# A minibinder against a type III secretion chaperone from Hydrogenophaga

The target was a type III secretion system chaperone from Hydrogenophaga, or possibly one domain of it, and the binder was a 63-residue miniprotein.

Target sequence: MDEPDLFTWLQHWRWNSGHEAQAAQAMHQVEPLALQVGDAWMALSPTPQADVIRVDVLIEPVLEHEVAPWICEELLRWSFSHPYASDGLQFALAPDGALVACAQLALEPGMEAPEVEEQLMETAEQVNEAWTLIMADALLQAYRAEQAPTAGQGSLAV

Starting binder: PRLGLLETEDRVYLVVLVPDDDDDDDDSYRIPASIPFSPKNTRQIRVLRRYARDGGLEEVRVP

Co-folded model of the target and the binder:
């Protein structure tokens, strides 16, 4: 058994999050559960809605890369176009600087572990597809910026 | 310019390929830009092919 049963863990997670909050006696903070689904690392966190969990899919650190400025621009444009959770993925930097894609997963009572895992795998695929497009566009924009005339000879604002 | 995947012993890169016939030693292209990229499955490859205008994603081996 490589990891705990996802469905059992998710029910335990909701129980602890809900009862601890309602009891007003909880001094423990529920830590995100880190797990691997396929090739994707995820952190699952509770939300104020008991049947909804936050899924943070790890992408990778990008801040030391030459293309990072164009990646950041693409991510900011993505955030403007997808301001609500219902719009799908939200991108963010974790406190340690890791890039994550944030999604929400609604769980129904009676879902079995394979069904939950399938939804997590689909979330990971959506992240991979969005991230692939972001990287490709940022890479091409970085290339095009290097092909521009010497427009920066007197005006380097940032 | 074209998109390509460059496989090295350590990792895979998504690269921009530019034809260079001027005085290249043994390659017919230049790689002016790259970023680490490890496709997880064929869906990511399909996304890249659809994004690439020429319909092809070129694989490049390390010399």
């Amino acid at each position: 058994m490589d990891e705990p049963d996802l469905f059992t863990w998710l029910q335990h997670w909701r129980w602890n999050s809900g009862h601890e909050a309602q009891a007003a006696q909880a001094m423990h903070q529920v830590e995100p559960l880190a797990l691997q689904v396929g090739d994707a690392w995820m952190a699952l966190s509770p939300t104020p809605q008991a049947d909804v969990i936050r899924v943070d899919v790890l992408i990778e650190p990008v801040l030391e890369h030459e293309v990072a400025p164009w990646i950041c621009e693409e991510l900011l444009r993505w955030s403007f176009s997808h301001p609500y959770a219902s719009d799908g993925l939200q991108f963010a930097l974790a406190p340690d600087g890791a890039l994550v894609a944030c999604a929400q997963l609604a769980l129904e009572p009676g879902m079995e572990a394979p069904e939950v895992e399938e939804q997590l795998m689909e979330t990971a695929e959506q992240v991979n597809e969005a991230w692939t497009l972001i990287m490709a566009d940022a890479l091409l924009q970085a290339y095009r910026a290097e092909q521009a005339p010497t427009a920066g000879q007197g005006s380097l604002a940032v | 310019p074209r998109l390509g995947l460059l496989e090295t012993e350590d990792r895979v890169y998504l690269v921009v390929l530019v034809p260079d016939d001027d005085d290249d030693d043994d390659d017919s292209y230049r790689i002016p830009a790259s970023i680490p990229f490890s496709p997880k499955n064929t869906r990511q490859i399909r996304v890249l092919r659809r994004y690439a205008r020429d319909g092809g994603l070129e694989e490049v081996r390390v010399p």

The binder began with three strands and a helix set against a mostly helical surface. Its strands covered a largely nonpolar patch around the target's Met135, Leu139, Leu140 and Tyr143, while its helix ran along a more polar stretch from the target's Glu125 to Asp137. All structures and binding effects described here were computed, not measured.

## Trial 1: Proline in place of Ser38

The binder carrying proline in place of Ser38 was predicted to underperform the starting design by a wide margin. This loop serine had made no lasting contact with the target, yet the variant could not be placed reliably. Proline restricts the backbone and may have distorted the approach to the binder's helix. Serine stayed.

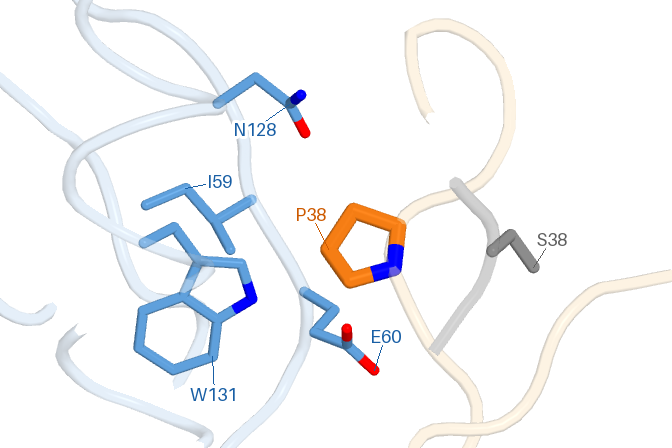
Proline in place of Ser38 near the target's Glu60, Asn128 and Trp131, with the old side chain gray, the new one orange and target residues blue. The close-ups each come from a single predicted structure, whose polar contacts are dashed; the text counts only contacts that most of the models share.

## Trial 2: Leucine in place of Gln44

With leucine in place of Gln44, the modeled complex weakened. From the binder's helix, glutamine had rested against the target's Asn128 and hydrogen-bonded to its Thr132. Leucine's side chain cannot form that bond, which may explain why its pose was uncertain. The mutation was dropped.

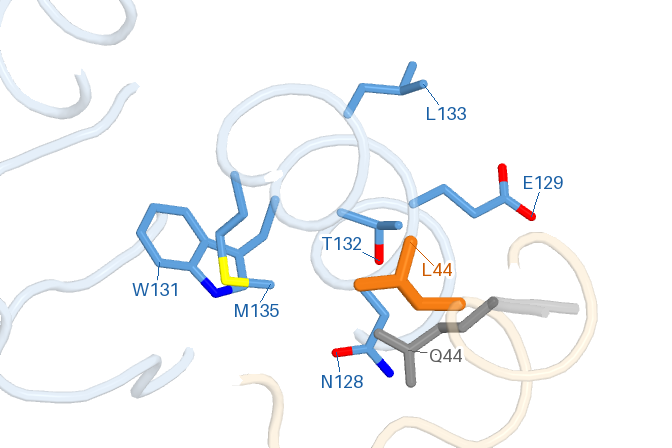
Leucine in place of Gln44, overlaid on the earlier pose near the target's Asn128 and Thr132.

## Trial 3: Isoleucine in place of Leu3

When isoleucine in place of Leu3 was modeled, the complex was destabilized. Leucine, on the binder's first strand, had touched the target's Leu140, whereas the variant found no dependable pose. Isoleucine is similarly hydrophobic but branches closer to the backbone, so shape probably mattered. Leucine remained.

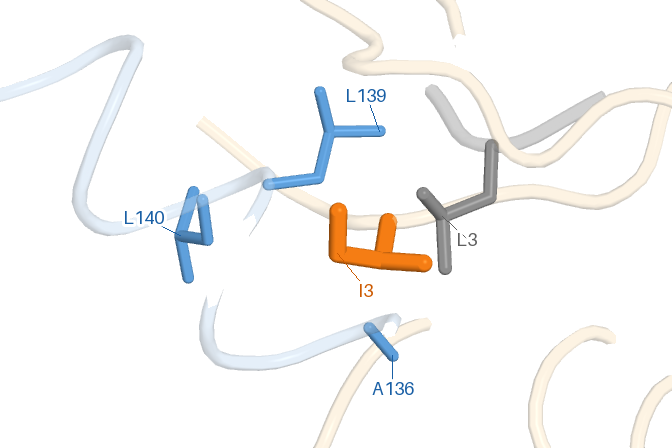
Isoleucine in place of Leu3, beside the target's Ala136, Leu139 and Leu140.

## Trial 4: Tyrosine in place of Pro1

The variant with tyrosine in place of Pro1 was expected to bind more avidly than the running best. At the binder's N-terminus, proline had met only the target's Tyr143, while tyrosine also reached its Leu140. The wider nonpolar coverage may have helped in this pose, although the binder's Ala33 left the target's Leu139 and its Ile35 left the target's His65. This variant became the running best.

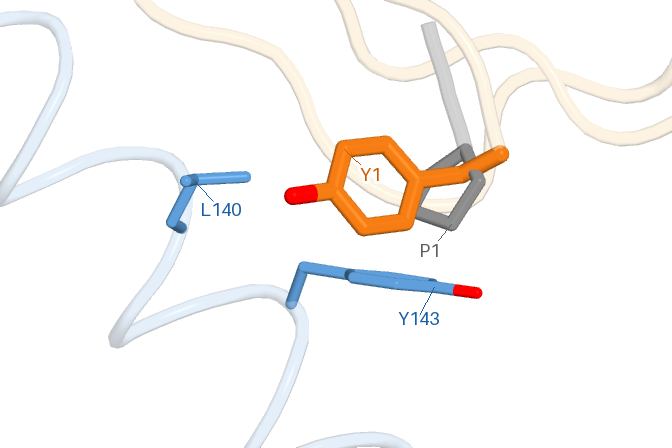
Tyrosine in place of Pro1, beside the target's Leu140 and Tyr143.

## Trial 5: Leucine, phenylalanine and isoleucine in place of Val16, Pro32 and Tyr51

With leucine in place of Val16, phenylalanine in place of Pro32 and isoleucine in place of Tyr51, predicted recognition of the target was better. On the second strand, Leu16 kept valine's contacts with the target's Leu139 and Tyr143. On the third, Phe32 spread beyond the target's Tyr143 to its Ala142 and Glu146. In the helix, Ile51 lay against the target's Thr132, giving up tyrosine's packing around the target's Ala136 and Leu140 and its hydrogen bond to Asp137.

The binder also shifted: its Leu3 now met the target's Ala136, its Ile35 reached the target's Val62, and its Tyr1 lost the target's Tyr143. No mutation could be credited alone, and all three were carried forward.

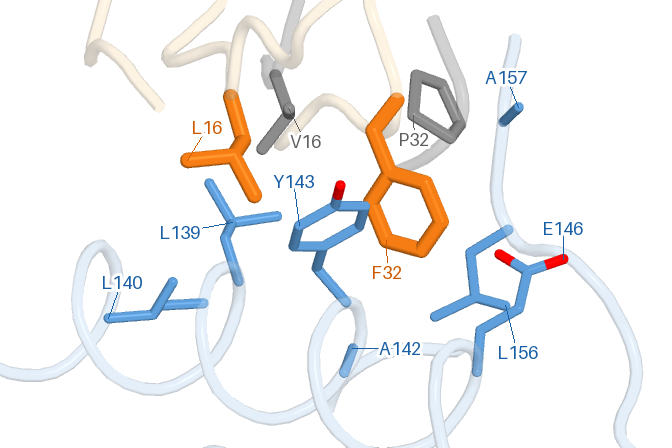
Phenylalanine in place of Pro32 and leucine in place of Val16, near the target's Leu139, Ala142, Tyr143 and Glu146.

## Trial 6: Phenylalanine in place of Pro19

Phenylalanine in place of Pro19 was worth a look because it left predicted binding about the same. This second-strand proline had only grazed the target's Tyr143, and the larger ring found no lasting partner. Elsewhere, the binder's Tyr1 regained the target's Tyr143, while its Asn41 lost the target's Glu60. The running best stood.

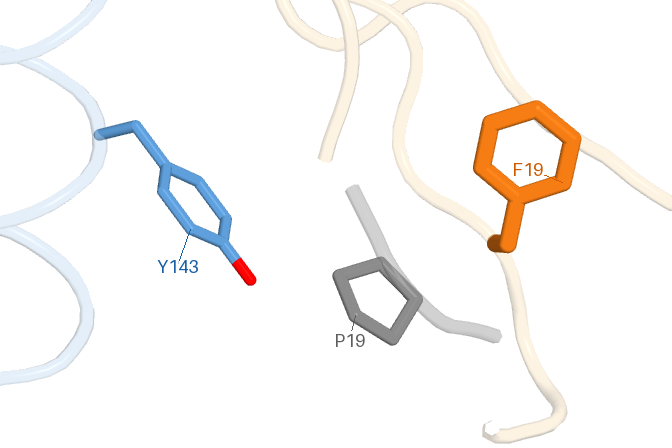
Phenylalanine in place of Pro19, with the target's Tyr143.

## Trial 7: Leucine in place of Phe37

Carrying leucine in place of Phe37, the binder fell far behind the running best in predicted binding. Both side chains reached from the third strand to the target's Met135, so that contact alone did not explain the loss. Surrounding contacts rearranged, with the binder's Ile35 leaving the target's Val62 for His65 and Ile71. The flat ring may have seated this region better, and it was retained.

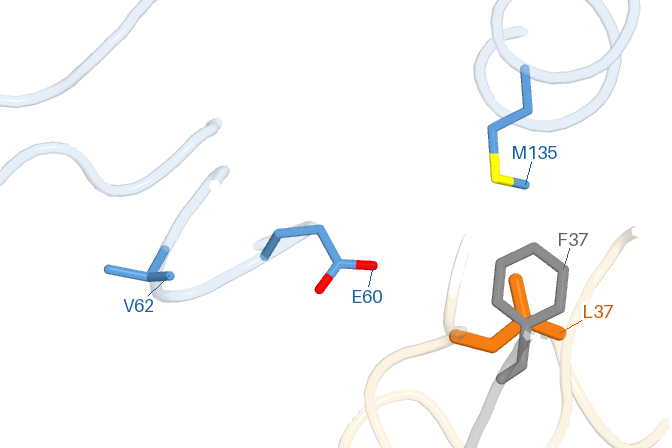
Leucine in place of Phe37, near the target's Glu60, Val62 and Met135.

## Trial 8: Lysine in place of Ile35

Owing to lysine in place of Ile35, the computed complex weakened sharply and had no trustworthy pose. This third-strand isoleucine had nestled among the target's Val62, Val67, Met135 and Leu139. Burying a charge among such hydrophobic groups was probably too costly. Isoleucine stayed.

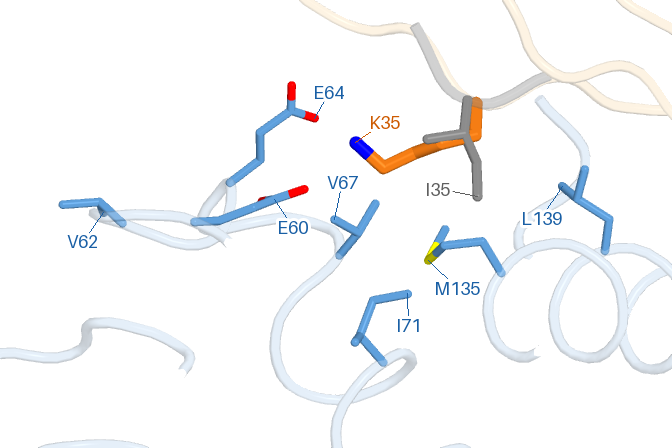
Lysine in place of Ile35, among the target's Val62, Val67, Met135 and Leu139.

## Trial 9: Leucine in place of Phe32

When leucine in place of Phe32 was modeled, the complex was greatly destabilized, and the binder's position became uncertain. The ring had spanned the target's Ala142, Tyr143 and Glu146, a surface that leucine presumably covered less well. This supported keeping phenylalanine, without showing how much it had contributed in trial 5.

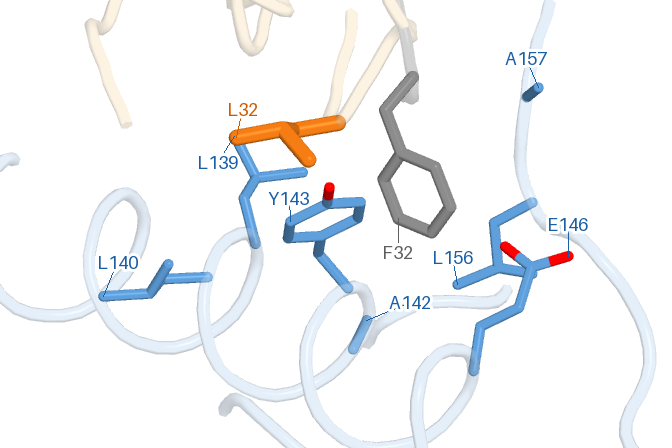
Leucine in place of Phe32, overlaid on the earlier pose near the target's Ala142, Tyr143 and Glu146.

## Trial 10: Threonine in place of Gln44

The variant with threonine in place of Gln44 was predicted to bind far less avidly than the running best. Glutamine by now hydrogen-bonded to both Asn128 and Thr132 of the target. Threonine is polar too, but was probably too short to bridge them, and no reliable pose emerged. Glutamine was kept.

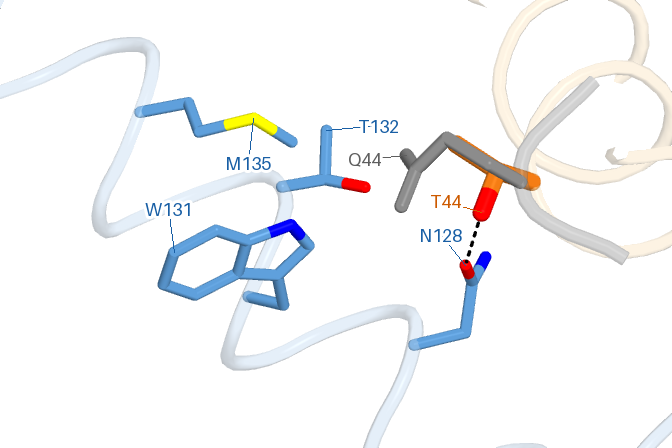
Threonine in place of Gln44, near the target's Asn128, Trp131 and Thr132.

## Trial 11: Leucine, arginine and serine in place of Pro19, Asn41 and Arg46

With leucine in place of Pro19, arginine in place of Asn41 and serine in place of Arg46, computed recognition was much poorer and the pose unresolved. Pro19 had contributed little contact, but the loop's Asn41 had hydrogen-bonded to the target's Glu60, and the helix's Arg46 had formed salt bridges with the target's Asp39 and Glu125. Disturbing these polar links was a plausible cause, though the effects could not be separated. The set was discarded.

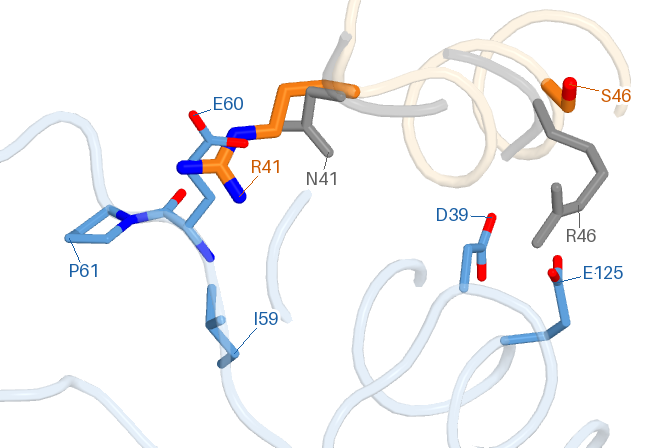
Arginine in place of Asn41 and serine in place of Arg46, overlaid on the earlier pose near the target's Asp39, Glu60 and Glu125.

## Trial 12: Tryptophan in place of Phe32, and valines in place of Ala33 and Ile35

Tryptophan in place of Phe32, with valines in place of Ala33 and Ile35, merited attention because the combination severely impaired predicted binding. Trp32 kept phenylalanine's partners, and Val33 pressed on the target's Leu139, which alanine had only brushed. Val35, however, lost the target's Val67 and Met135, and the binder's Arg46 lost its salt bridge to the target's Asp39. An underfilled hydrophobic pocket may have contributed, but no mutation was isolated. None was kept.

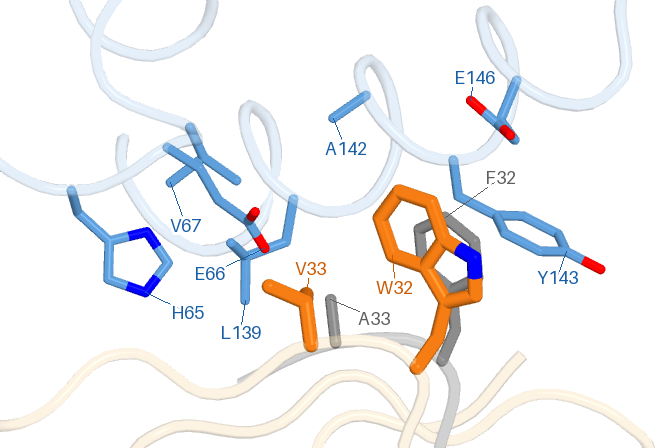
Tryptophan in place of Phe32 and valine in place of Ala33, near the target's Leu139, Ala142, Tyr143 and Glu146.

## Trial 13: Proline in place of Tyr1

The binder carrying proline in place of Tyr1 was predicted to outperform the running best. In the shifted pose, tyrosine had touched only the target's Leu140. Proline touched its Tyr143 as well, and the binder's Leu16 also reached that leucine. This reversal of trial 4 suggested that the better terminal residue depended on how the binder sat. The variant became the running best.

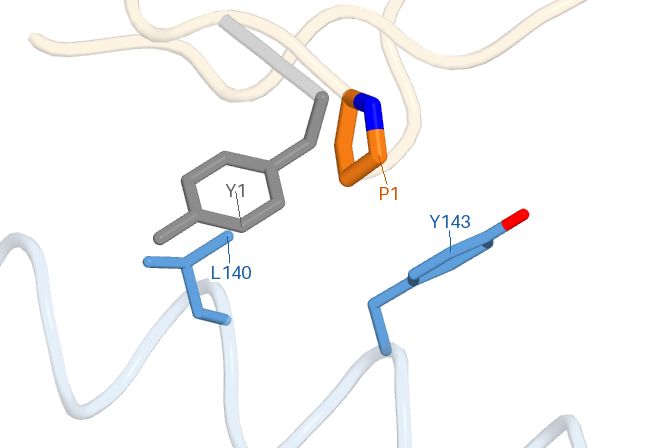
Proline in place of Tyr1, beside the target's Leu140 and Tyr143.

## Trial 14: Tyrosine, aspartate and asparagine in place of Leu3, Lys40 and Val47

With tyrosine in place of Leu3, aspartate in place of Lys40 and asparagine in place of Val47, the modeled complex weakened greatly and lacked a convincing pose. Leu3 had rested on the target's Ala136, and the helix's Val47 on the target's Asn128 and Glu129, while the loop's Lys40 had no regular partner. Crowding, lost packing or added negative charge near an acidic surface could each have contributed. All three were dropped.

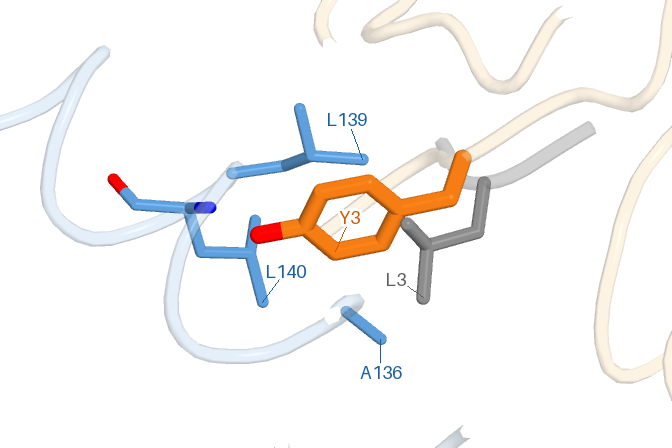
Tyrosine in place of Leu3, overlaid on the earlier pose near the target's Ala136, Leu139 and Leu140.

## Trial 15: Tyrosine, lysine and aspartate in place of Leu3, Pro39 and Lys40

When tyrosine in place of Leu3, lysine in place of Pro39 and aspartate in place of Lys40 were modeled, the complex was strongly destabilized, with no dependable pose. Of the replaced residues, only Leu3 had held a lasting contact, with the target's Ala136. Suspicion fell on the mutations shared with trial 14, although removing the loop's proline could also have mattered. The running best was unchanged.

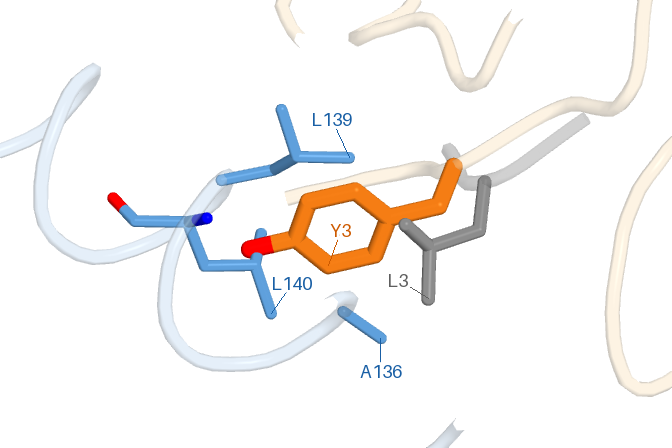
Tyrosine in place of Leu3, superimposed on the earlier pose beside the target's Ala136, Leu139 and Leu140.

## Trial 16: Alanine in place of Gln44

The variant with alanine in place of Gln44 was expected to bind much less avidly than the running best, and could not be positioned reliably. A methyl group cannot replace glutamine's hydrogen bonds to the target's Asn128 and Thr132. Together with the leucine and threonine results, this suggested a need for both reach and polarity. Glutamine remained.

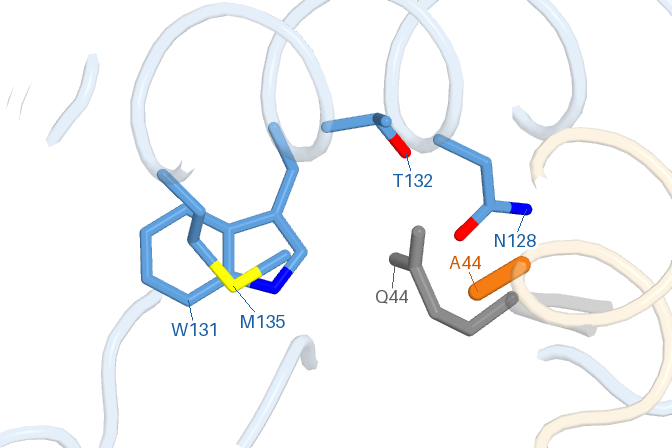
Alanine in place of Gln44, near the target's Asn128 and Thr132.

## Trial 17: Alanine in place of Asn41

With alanine in place of Asn41, predicted recognition was far poorer and the pose doubtful. The mutation removed the amide that had hydrogen-bonded to the target's Glu60. Since that contact had lapsed at little cost in trial 6, asparagine may also have shaped the start of the binder's helix. It was retained.

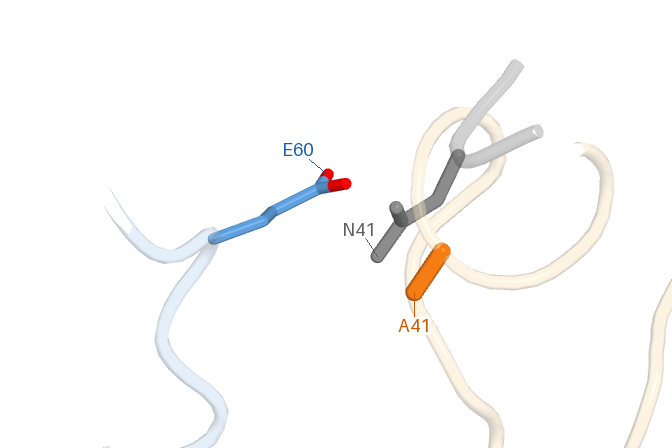
Alanine in place of Asn41, overlaid on the earlier pose near the target's Glu60.

## The final design

The best design overall came from trial 13. It differed from the start by leucine in place of Val16, phenylalanine in place of Pro32 and isoleucine in place of Tyr51. Its interface was modeled with confidence, and its predicted binding was far better than the starting design's.

Final binder: PRLGLLETEDRVYLVLLVPDDDDDDDDSYRIFASIPFSPKNTRQIRVLRRIARDGGLEEVRVP

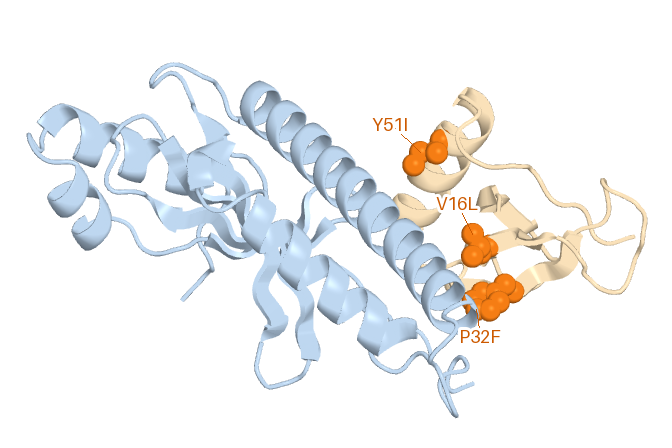
The whole final complex, with the target pale blue, the binder pale orange and side chains that differ from the start as orange spheres.

## What this target wants from a binder

The predictions favored closely fitted nonpolar side chains on the binder's strands: leucine at 3 against the target's Ala136, isoleucine at 35 in the pocket by its Val67 and Leu139, and phenylalanines at 32 and 37 against its Tyr143 and Met135, respectively. Leu16 and Ile51 were favored only as part of a combination, and Pro1 in the resulting pose.

Along the polar stretch, they favored amides: the binder's Gln44 bridging the target's Asn128 and Thr132, and its Asn41 facing the target's Glu60. The binder's Arg43, Arg46 and Arg50 also engaged this acidic region, though none was tested alone.

The predictions argued against a charge at binder position 35, leucine for either phenylalanine, isoleucine at 3, proline at 38, and loss of the amide at 41 or 44.